# Reading a nanobody's interface with ResA

The target is ResA, a thiol-disulfide oxidoreductase from Planctomycetes bacterium Poly30, and the binder is a nanobody of 118 residues.

Target sequence: MLPAAGRTVLVDTRGKSHDINATLASGKQVAFVFWQPWCTSCKAEAPVASQAATRFSSELEVIGVVSGPEGSVDEDAMKEALFSWGMTYPSIRDTSMELTNGLGIEGAPTIVIVNPDGSIAYNAHVAPEEWGHRTTQ

Starting binder: EVQLVESGGGLVQPGGSLRLSCTASGMILSNSFMGWYRQAPGNQRELAATISYSGSTNYADSVKGRFTISRDKNTVYLQMNSLKPEDTAVYYCHLYRGSPDTWYRQYWGQGTQVTVSS

Backbone model:
Amino acid sequence: MLPAAGRTVLVDTRGKSHDINATLASGKQVAFVFWQPWCTSCKAEAPVASQAATRFSSELEVIGVVSGPEGSVDEDAMKEALFSWGMTYPSIRDTSMELTNGLGIEGAPTIVIVNPDGSIAYNAHVAPEEWGHRTTQ
Amino acid sequence: EVQLVESGGGLVQPGGSLRLSCTASGMILSNSFMGWYRQAPGNQRELAATISYSGSTNYADSVKGRFTISRDKNTVYLQMNSLKPEDTAVYYCHLYRGSPDTWYRQYWGQGTQVTVSS
């Protein structure tokens, strides 16, 4: 379940805005990929998420999320990971923890896929075997 | 186990001030962050302010210039000045510890009500 209304425009690490509600309203799923620069299993998942972001771009938006209060993440390590892990999707820095806590995320890696109606299609610590699932009624 | 106990909430008129305090029981780690979140009825819990162990502070835009967070080891304070009706909420003390493993360790107080009403 997404966070409450008014908190769904997310600004990525390059300053670009992503309106999650508009994306869902367009009929796309949104996949949140929670990661940390020190997390080796997160690094292993990044190519899988990047392939999905490219392959399913008409029906899926992928957004990385780095959680934790301002100062809790080594910014140089994060910038290095953003450069070197080959992520084809943007990441946001969730310094307020509001997205993280609103989705009930307790750690990285976690992948959460949200259906256009706001329901949760997937929530696990590894990439799903199949991407682009439609909302179950 | 870490426990957080808040105090200082209450009823105040617009323009007034309140000071919240919160004490964490248990060992305090140098990699910890303490802070205050607030939740108005029908809304998501939102960040108001955080402070690192070393004293570095961050504020939500909605409270900058009016709220001041400070910390003395295991006790955190929130000085709230120029209070507005929209500041009415339950205020929760928060402690965050980044972990060398993959788990976010968060602890919450039970909350203290702040009501700003004429």

The site includes the target's P69 loop and the stretch from S96 to A108. Initially, the binder's F33 in CDR1 and Y96 in CDR3 lie against that loop, while its CDR3 residues 102 to 106 and several framework residues meet the longer stretch. Numbering is sequential along each chain and follows no antibody scheme.

All structures and binding effects here come from computation, not measurement. The starting binder is the first running best.

## 1. Positions 33 and 104

Take F to T at position 33 with Y to I at position 104: does the variant or the running best bind more strongly? The running best is predicted to, by a wide margin.

The binder's F33 rests on target P69, G71 and S72, and its Y104 on target S67, T100, E106 and G107. The variant cannot be placed reliably. Losing broad aromatic surfaces is a plausible cause, though the edits cannot be separated.

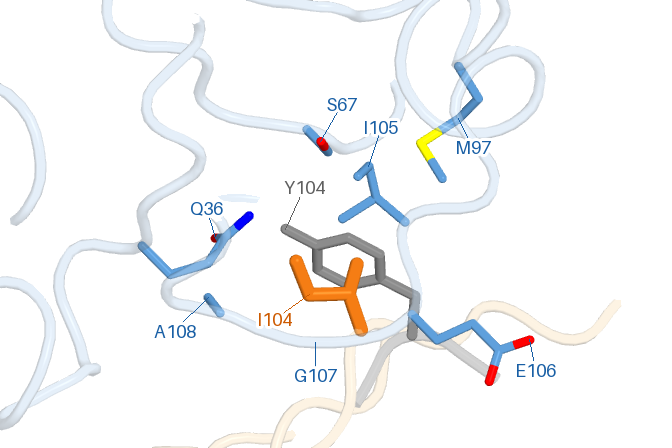
Y to I at position 104 near target S67, M97 and E106, with the old side chain gray, the new one orange and target residues blue. Only one of the repeated predictions is pictured each time, with dashes for its possible hydrogen bonds; the description keeps to bonds found in a majority of the models.

## 2. Positions 58 and 104

Judge N to H at position 58 with Y to F at position 104: does binding drop? No, predicted binding climbs, and both edits enter the running best.

In CDR2, H58 only grazes target E70, where N58 packed. F104 keeps the tyrosine's contacts, including its backbone hydrogen bond with target E106, and adds target M97 and I105. The binder's T102 gains target C39, while its W103 loses target G107. A ring without a hydroxyl may suit these greasy neighbours, but neither edit is tested alone.

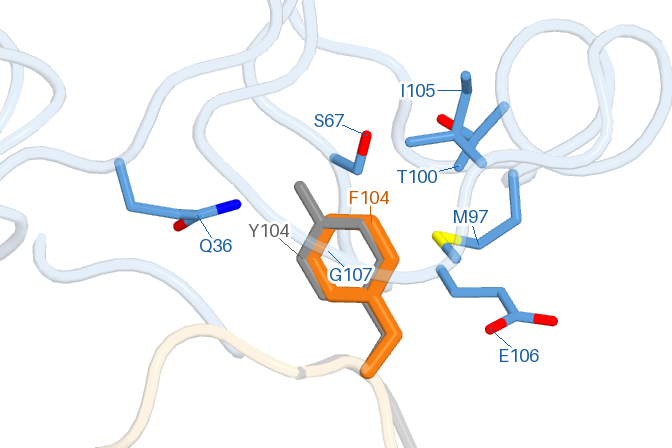
Y to F at position 104 among target S67, M97, T100, I105 and E106.

## 3. Positions 33 and 99

Is F to Y at position 33, with S to G at position 99, likely to strengthen binding? No, it is predicted to weaken it.

Y33 keeps the old packing and adds hydrogen bonds to the backbone of target G71 and S72. In CDR3, G99 bonds through its backbone to target W38, which S99 only brushed. These gains do not explain the decline, and they show why extra hydrogen bonds alone are a poor guide.

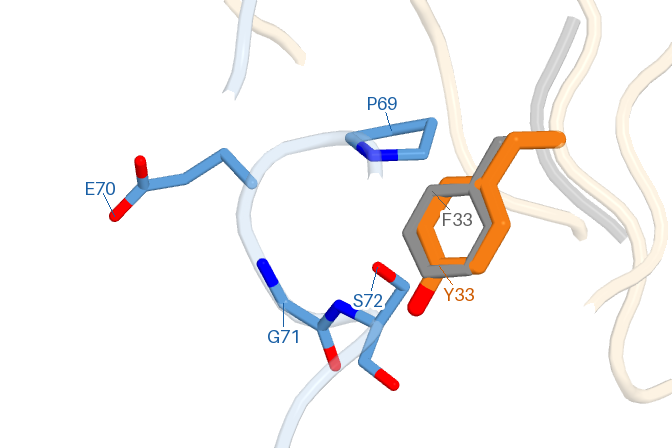
F to Y at position 33 beside target P69, G71 and S72.

## 4. Position 96

What is the binding outcome of Y to I at position 96? A large predicted reduction.

The binder's Y96 covers target G68, P69 and M97, and with isoleucine no trustworthy pose emerges. This edit stands alone, so greasiness is apparently not enough here: the ring's reach and flat face probably matter.

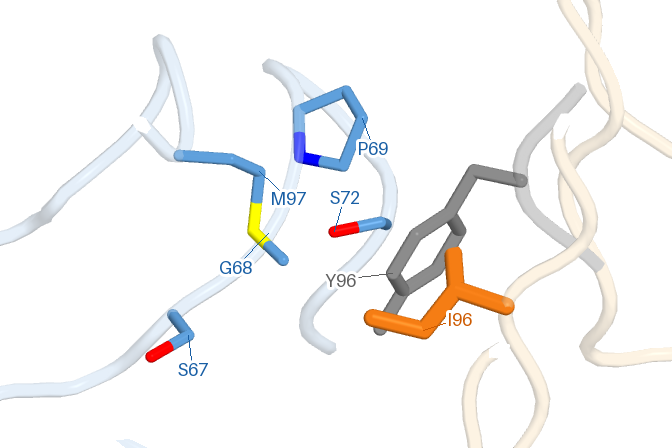
Y to I at position 96 near target G68, P69 and M97.

## 5. Position 33

Suppose you could order the variant with F to N at position 33: would it bind better or worse than the running best? Much worse, by prediction.

N33 keeps target P69 and bonds to the backbone of target E70, but gives up G71 and S72. The binder's Y96 picks up target S72, while its T102 and F104 lose target C39 and M97, respectively. A small amide seems a poor substitute for a ring spread across this loop.

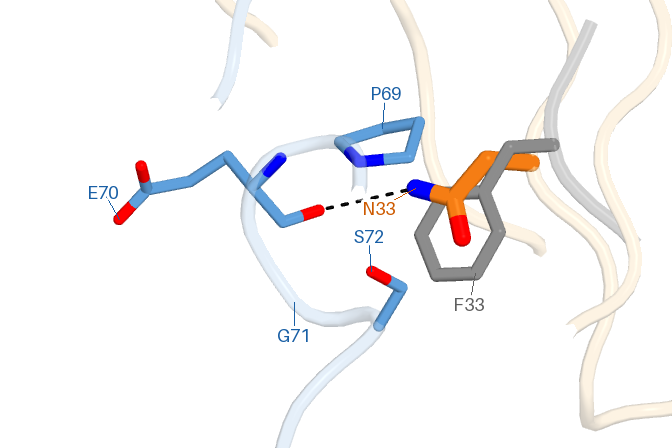
F to N at position 33 beside target P69, E70, G71 and S72.

## 6. Positions 96, 102 and 104

Consider Y to H at position 96, T to I at position 102 and F to V at position 104: would skipping this variant mean missing a better binder? No, predicted binding falls steeply.

The edits disturb CDR3 where it meets target P69, A108 and I105, and the complex becomes too uncertain to read. Smaller side chains at 96 and 104 may leave nonpolar surface uncovered, but no single edit can be blamed.

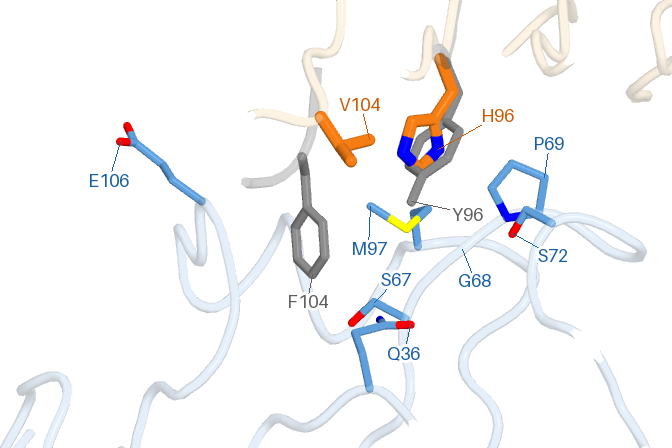
F to V at position 104 and Y to H at position 96 near target S67, P69 and M97, with the variant laid onto the earlier design's pose.

## 7. Positions 33, 96 and 104

Rank F to W at position 33, Y to V at position 96 and F to V at position 104 against the running best: which binds more strongly? The running best is predicted to be far stronger.

Again there is no dependable pose. Valine probably cannot span what the rings covered around target P69 and M97. With those edits alongside it, tryptophan at 33 cannot be judged.

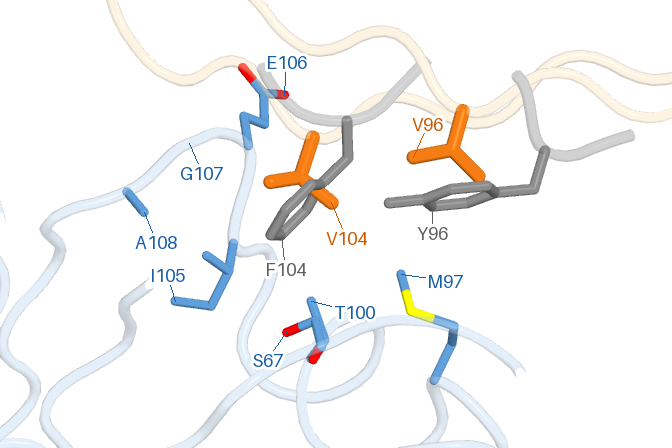
F to V at position 104 and Y to V at position 96, with target S67, M97, I105 and E106.

## 8. Position 98

Does binding drop with G to K at position 98? No, it rises in the prediction, and this variant becomes the running best.

The binder's G98, in CDR3, has no lasting contact with the target. K98 lies against target W38 and hydrogen-bonds to the backbone of target S72. Lysine plausibly suits both, offering a long carbon chain to the ring and an amino tip to a backbone carbonyl.

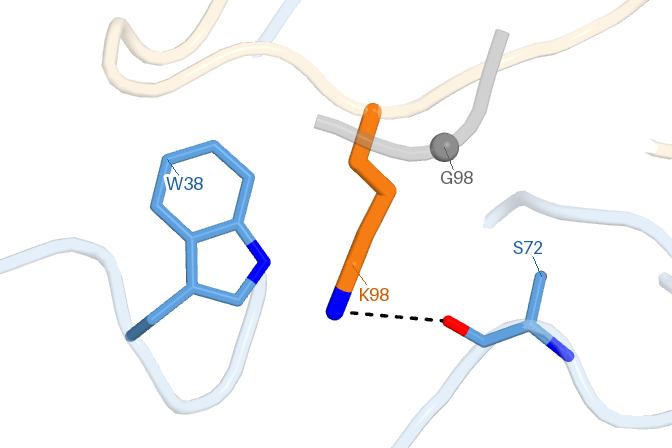
G to K at position 98 with target W38 and S72.

## 9. Position 57

Is T to A at position 57 likely to strengthen binding? No, it is predicted to be about neutral, so the running best stays.

Neither side chain at this CDR2 position holds a contact with the target, which fits the lack of effect.

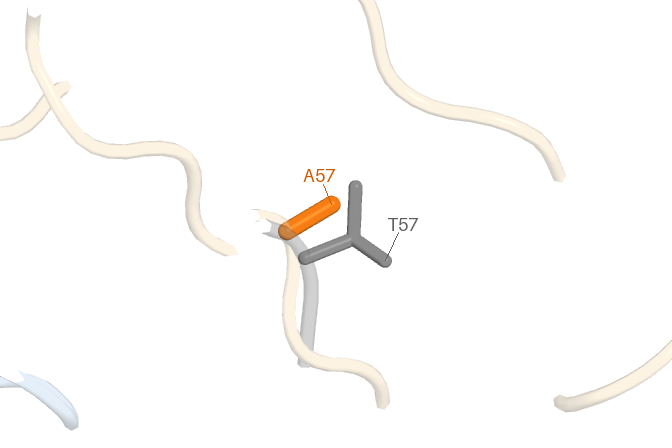
T to A at position 57, with no target residue close enough to be drawn.

## 10. Positions 33, 96 and 100

What comes of F to Y at position 33, Y to W at position 96 and P to S at position 100? A large reduction in predicted binding.

Y33 bonds to the backbone of target G71 and S72 but stops packing against G71. W96 adds target S72, and the binder's S100 loses proline's light touch on target W38. The hydrogen bonds from binder K98 to target S72 and from binder F104 to target E106 disappear. A bulkier ring or a looser loop could be shifting CDR3.

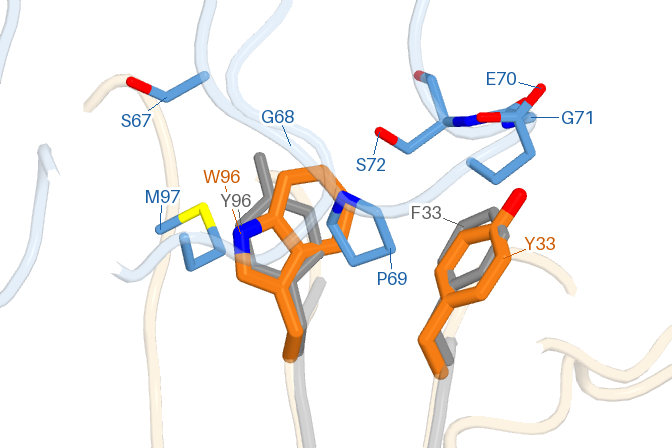
Y to W at position 96 and F to Y at position 33 around target G68, P69, S72 and M97.

## 11. Positions 98 and 99

If you ordered K to Q at position 98 with S to I at position 99, should you expect better or worse binding? Worse, and the predicted drop is large.

Q98 only skims target W38 and S72, and I99 loses serine's faint contact with W38. The binder's T102 leaves target C39, and its F104 loses the backbone bond with target E106. Glutamine may lack lysine's reach, though isoleucine could also be unsettling the loop.

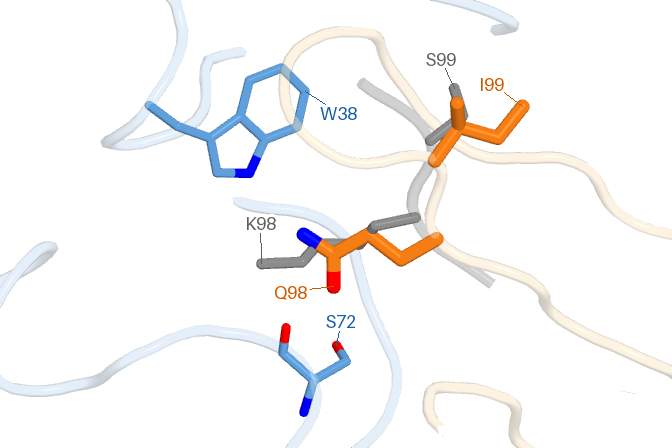
K to Q at position 98 and S to I at position 99 near target W38 and S72.

## 12. Positions 33, 102 and 104

Would passing over F to L at position 33, T to L at position 102 and F to S at position 104 cost you a better binder? No, predicted binding declines sharply.

The variant finds no reliable placement. It gives up the rings facing target P69 and I105, and the threonine beside target W38, C39 and A108. Losing the rings is a reasonable suspect, though an unproven one.

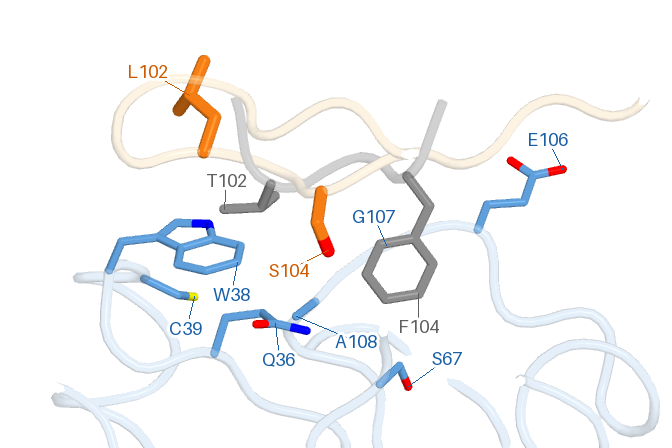
F to S at position 104 and T to L at position 102 near target W38, C39, E106 and A108.

## 13. Positions 99 and 104

Set S to T at position 99 with F to N at position 104 against the running best: which binds more strongly? The prediction heavily favors the running best.

T99 drifts from target W38. N104 keeps only glancing contact with target E106 and G107, losing the backbone bond and the packing against S67, M97, T100 and I105. The binder's Q106 gains target M97, but the vacated patch probably matters more.

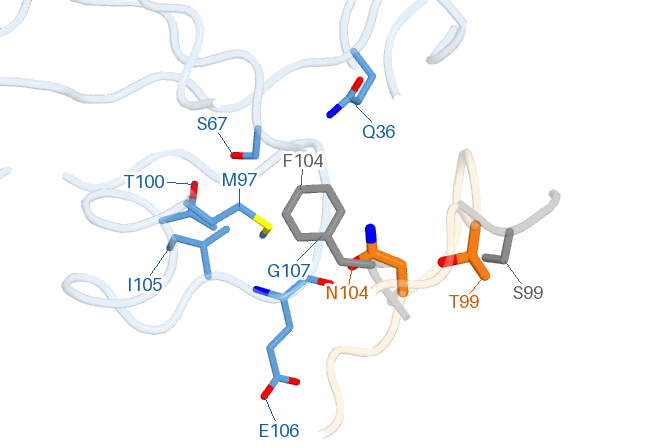
F to N at position 104 and S to T at position 99, with target M97, I105, E106 and G107.

## 14. Positions 96, 98 and 104

Judge Y to I at position 96, K to N at position 98 and F to Q at position 104: does binding drop? Yes, predicted binding drops a long way.

The side chains covering target P69, W38 and I105 all change, and no credible pose remains. Isoleucine at 96 was damaging alone in an earlier background, so this says little about the other edits.

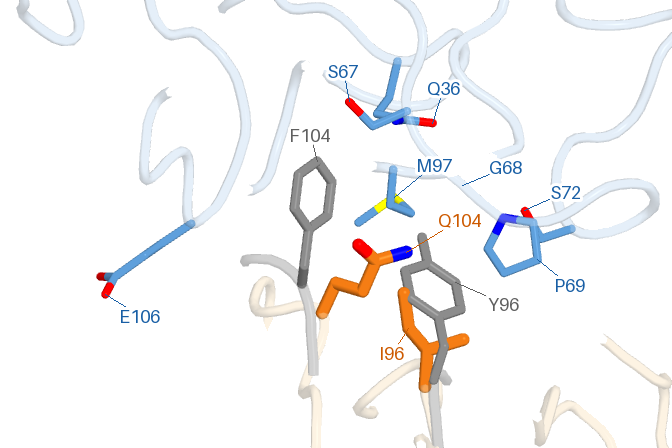
F to Q at position 104 and Y to I at position 96 near target S67, P69 and M97, with the variant laid onto the earlier design's pose.

## 15. Position 96

With K98 now in the binder, is Y to I at position 96 likely to strengthen binding? No, it is again predicted to weaken it greatly.

This time the pose is readable. I96 just reaches target G68 and P69 and loses M97. The framework's Y37 and L47 both let go of target S96, while binder F104 and Q106 find new contacts with target A108 and I105, respectively. The tyrosine therefore seems to help seat the whole binder.

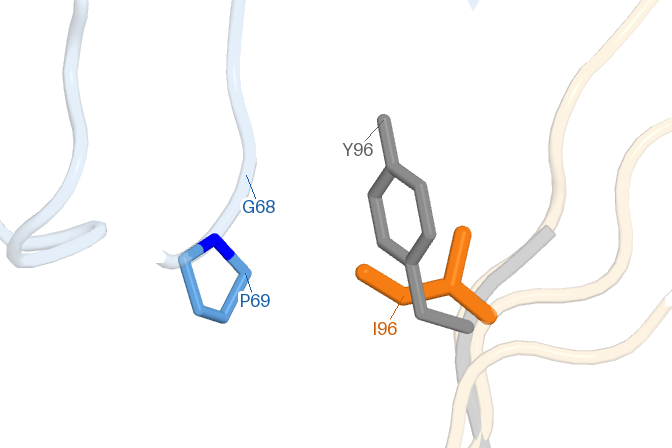
Y to I at position 96 beside target G68 and P69, with the old binder laid onto the new pose.

## 16. Positions 56, 57 and 102

What is the outcome of S to G at position 56, T to A at position 57 and T to G at position 102? A predicted improvement, and all three edits join the running best.

Positions 56 and 57 make no stable target contact before or after. G102 sheds threonine's packing against target W38, C39 and A108 but keeps the backbone-to-backbone bond with A108. The binder's S99 now bonds to target W38, its T50 meets target P69, and its Q106 meets target M97. Glycine may let CDR3 settle, although the CDR2 edits could contribute.

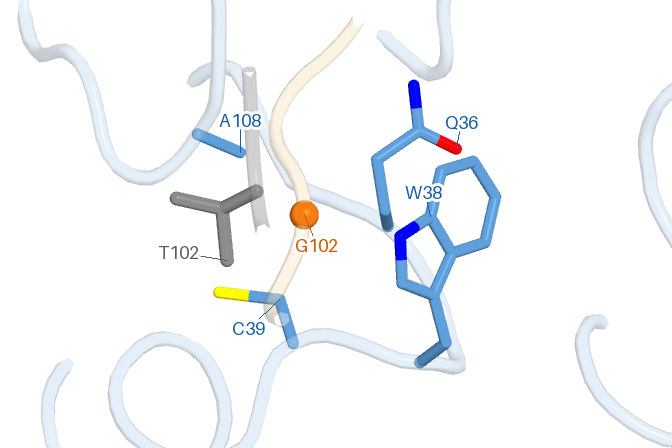
T to G at position 102 near target W38, C39 and A108.

## 17. Position 102

Would an order for G to L at position 102 bring a better or worse binder than the running best? A worse one, according to the prediction.

L102 keeps the backbone bond with target A108 and leans on target W38. The binder's Q44 gains a bond to target E98, but its S99 and T50 lose their new contacts with target W38 and P69. Bulk here may keep the loop from settling.

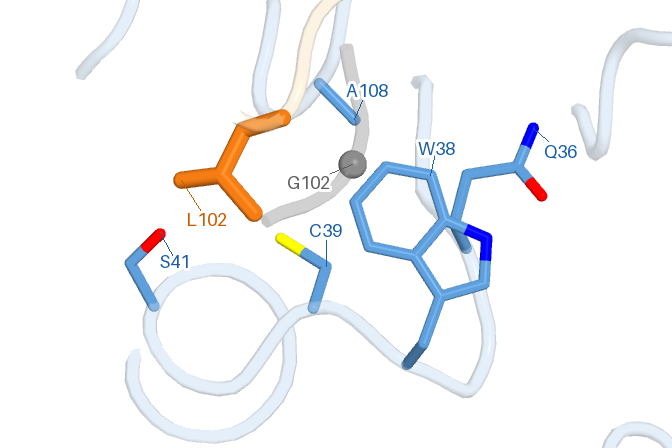
G to L at position 102 near target W38, C39 and A108.

## What this target wants

The best design is variant 16, which carries G56, A57, H58, K98, G102 and F104. It has a confidently modelled interface and is predicted to bind far better than the start.

Final binder: EVQLVESGGGLVQPGGSLRLSCTASGMILSNSFMGWYRQAPGNQRELAATISYSGGAHYADSVKGRFTISRDKNTVYLQMNSLKPEDTAVYYCHLYRKSPDGWFRQYWGQGTQVTVSS

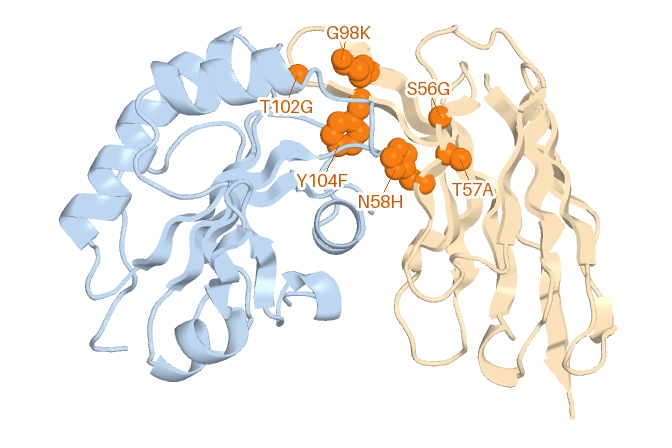
The final complex, with the target pale blue, the binder pale orange and side chains that differ from the start as orange spheres.

The predictions favor aromatic rings at binder positions 33, 96 and 104. F33 covers the target's P69 loop, Y96 bridges target P69 and M97, and F104 lies among target M97, T100 and I105. Single edits support the first two directly, while the evidence at 104 comes from combinations.

They also favor a long lysine at 98, reaching target W38 and S72, and glycine over leucine at 102, where the backbone bonds to target A108. Position 57 tolerates threonine or alanine. The binder's Y37, Q44, L47, W103 and Q106 make contacts too, but remain untested.

The predictions argue against shrinking the rings at 33, 96 and 104 to aliphatic or small polar side chains, adding bulk at 102, or trading broad packing for an extra hydrogen bond.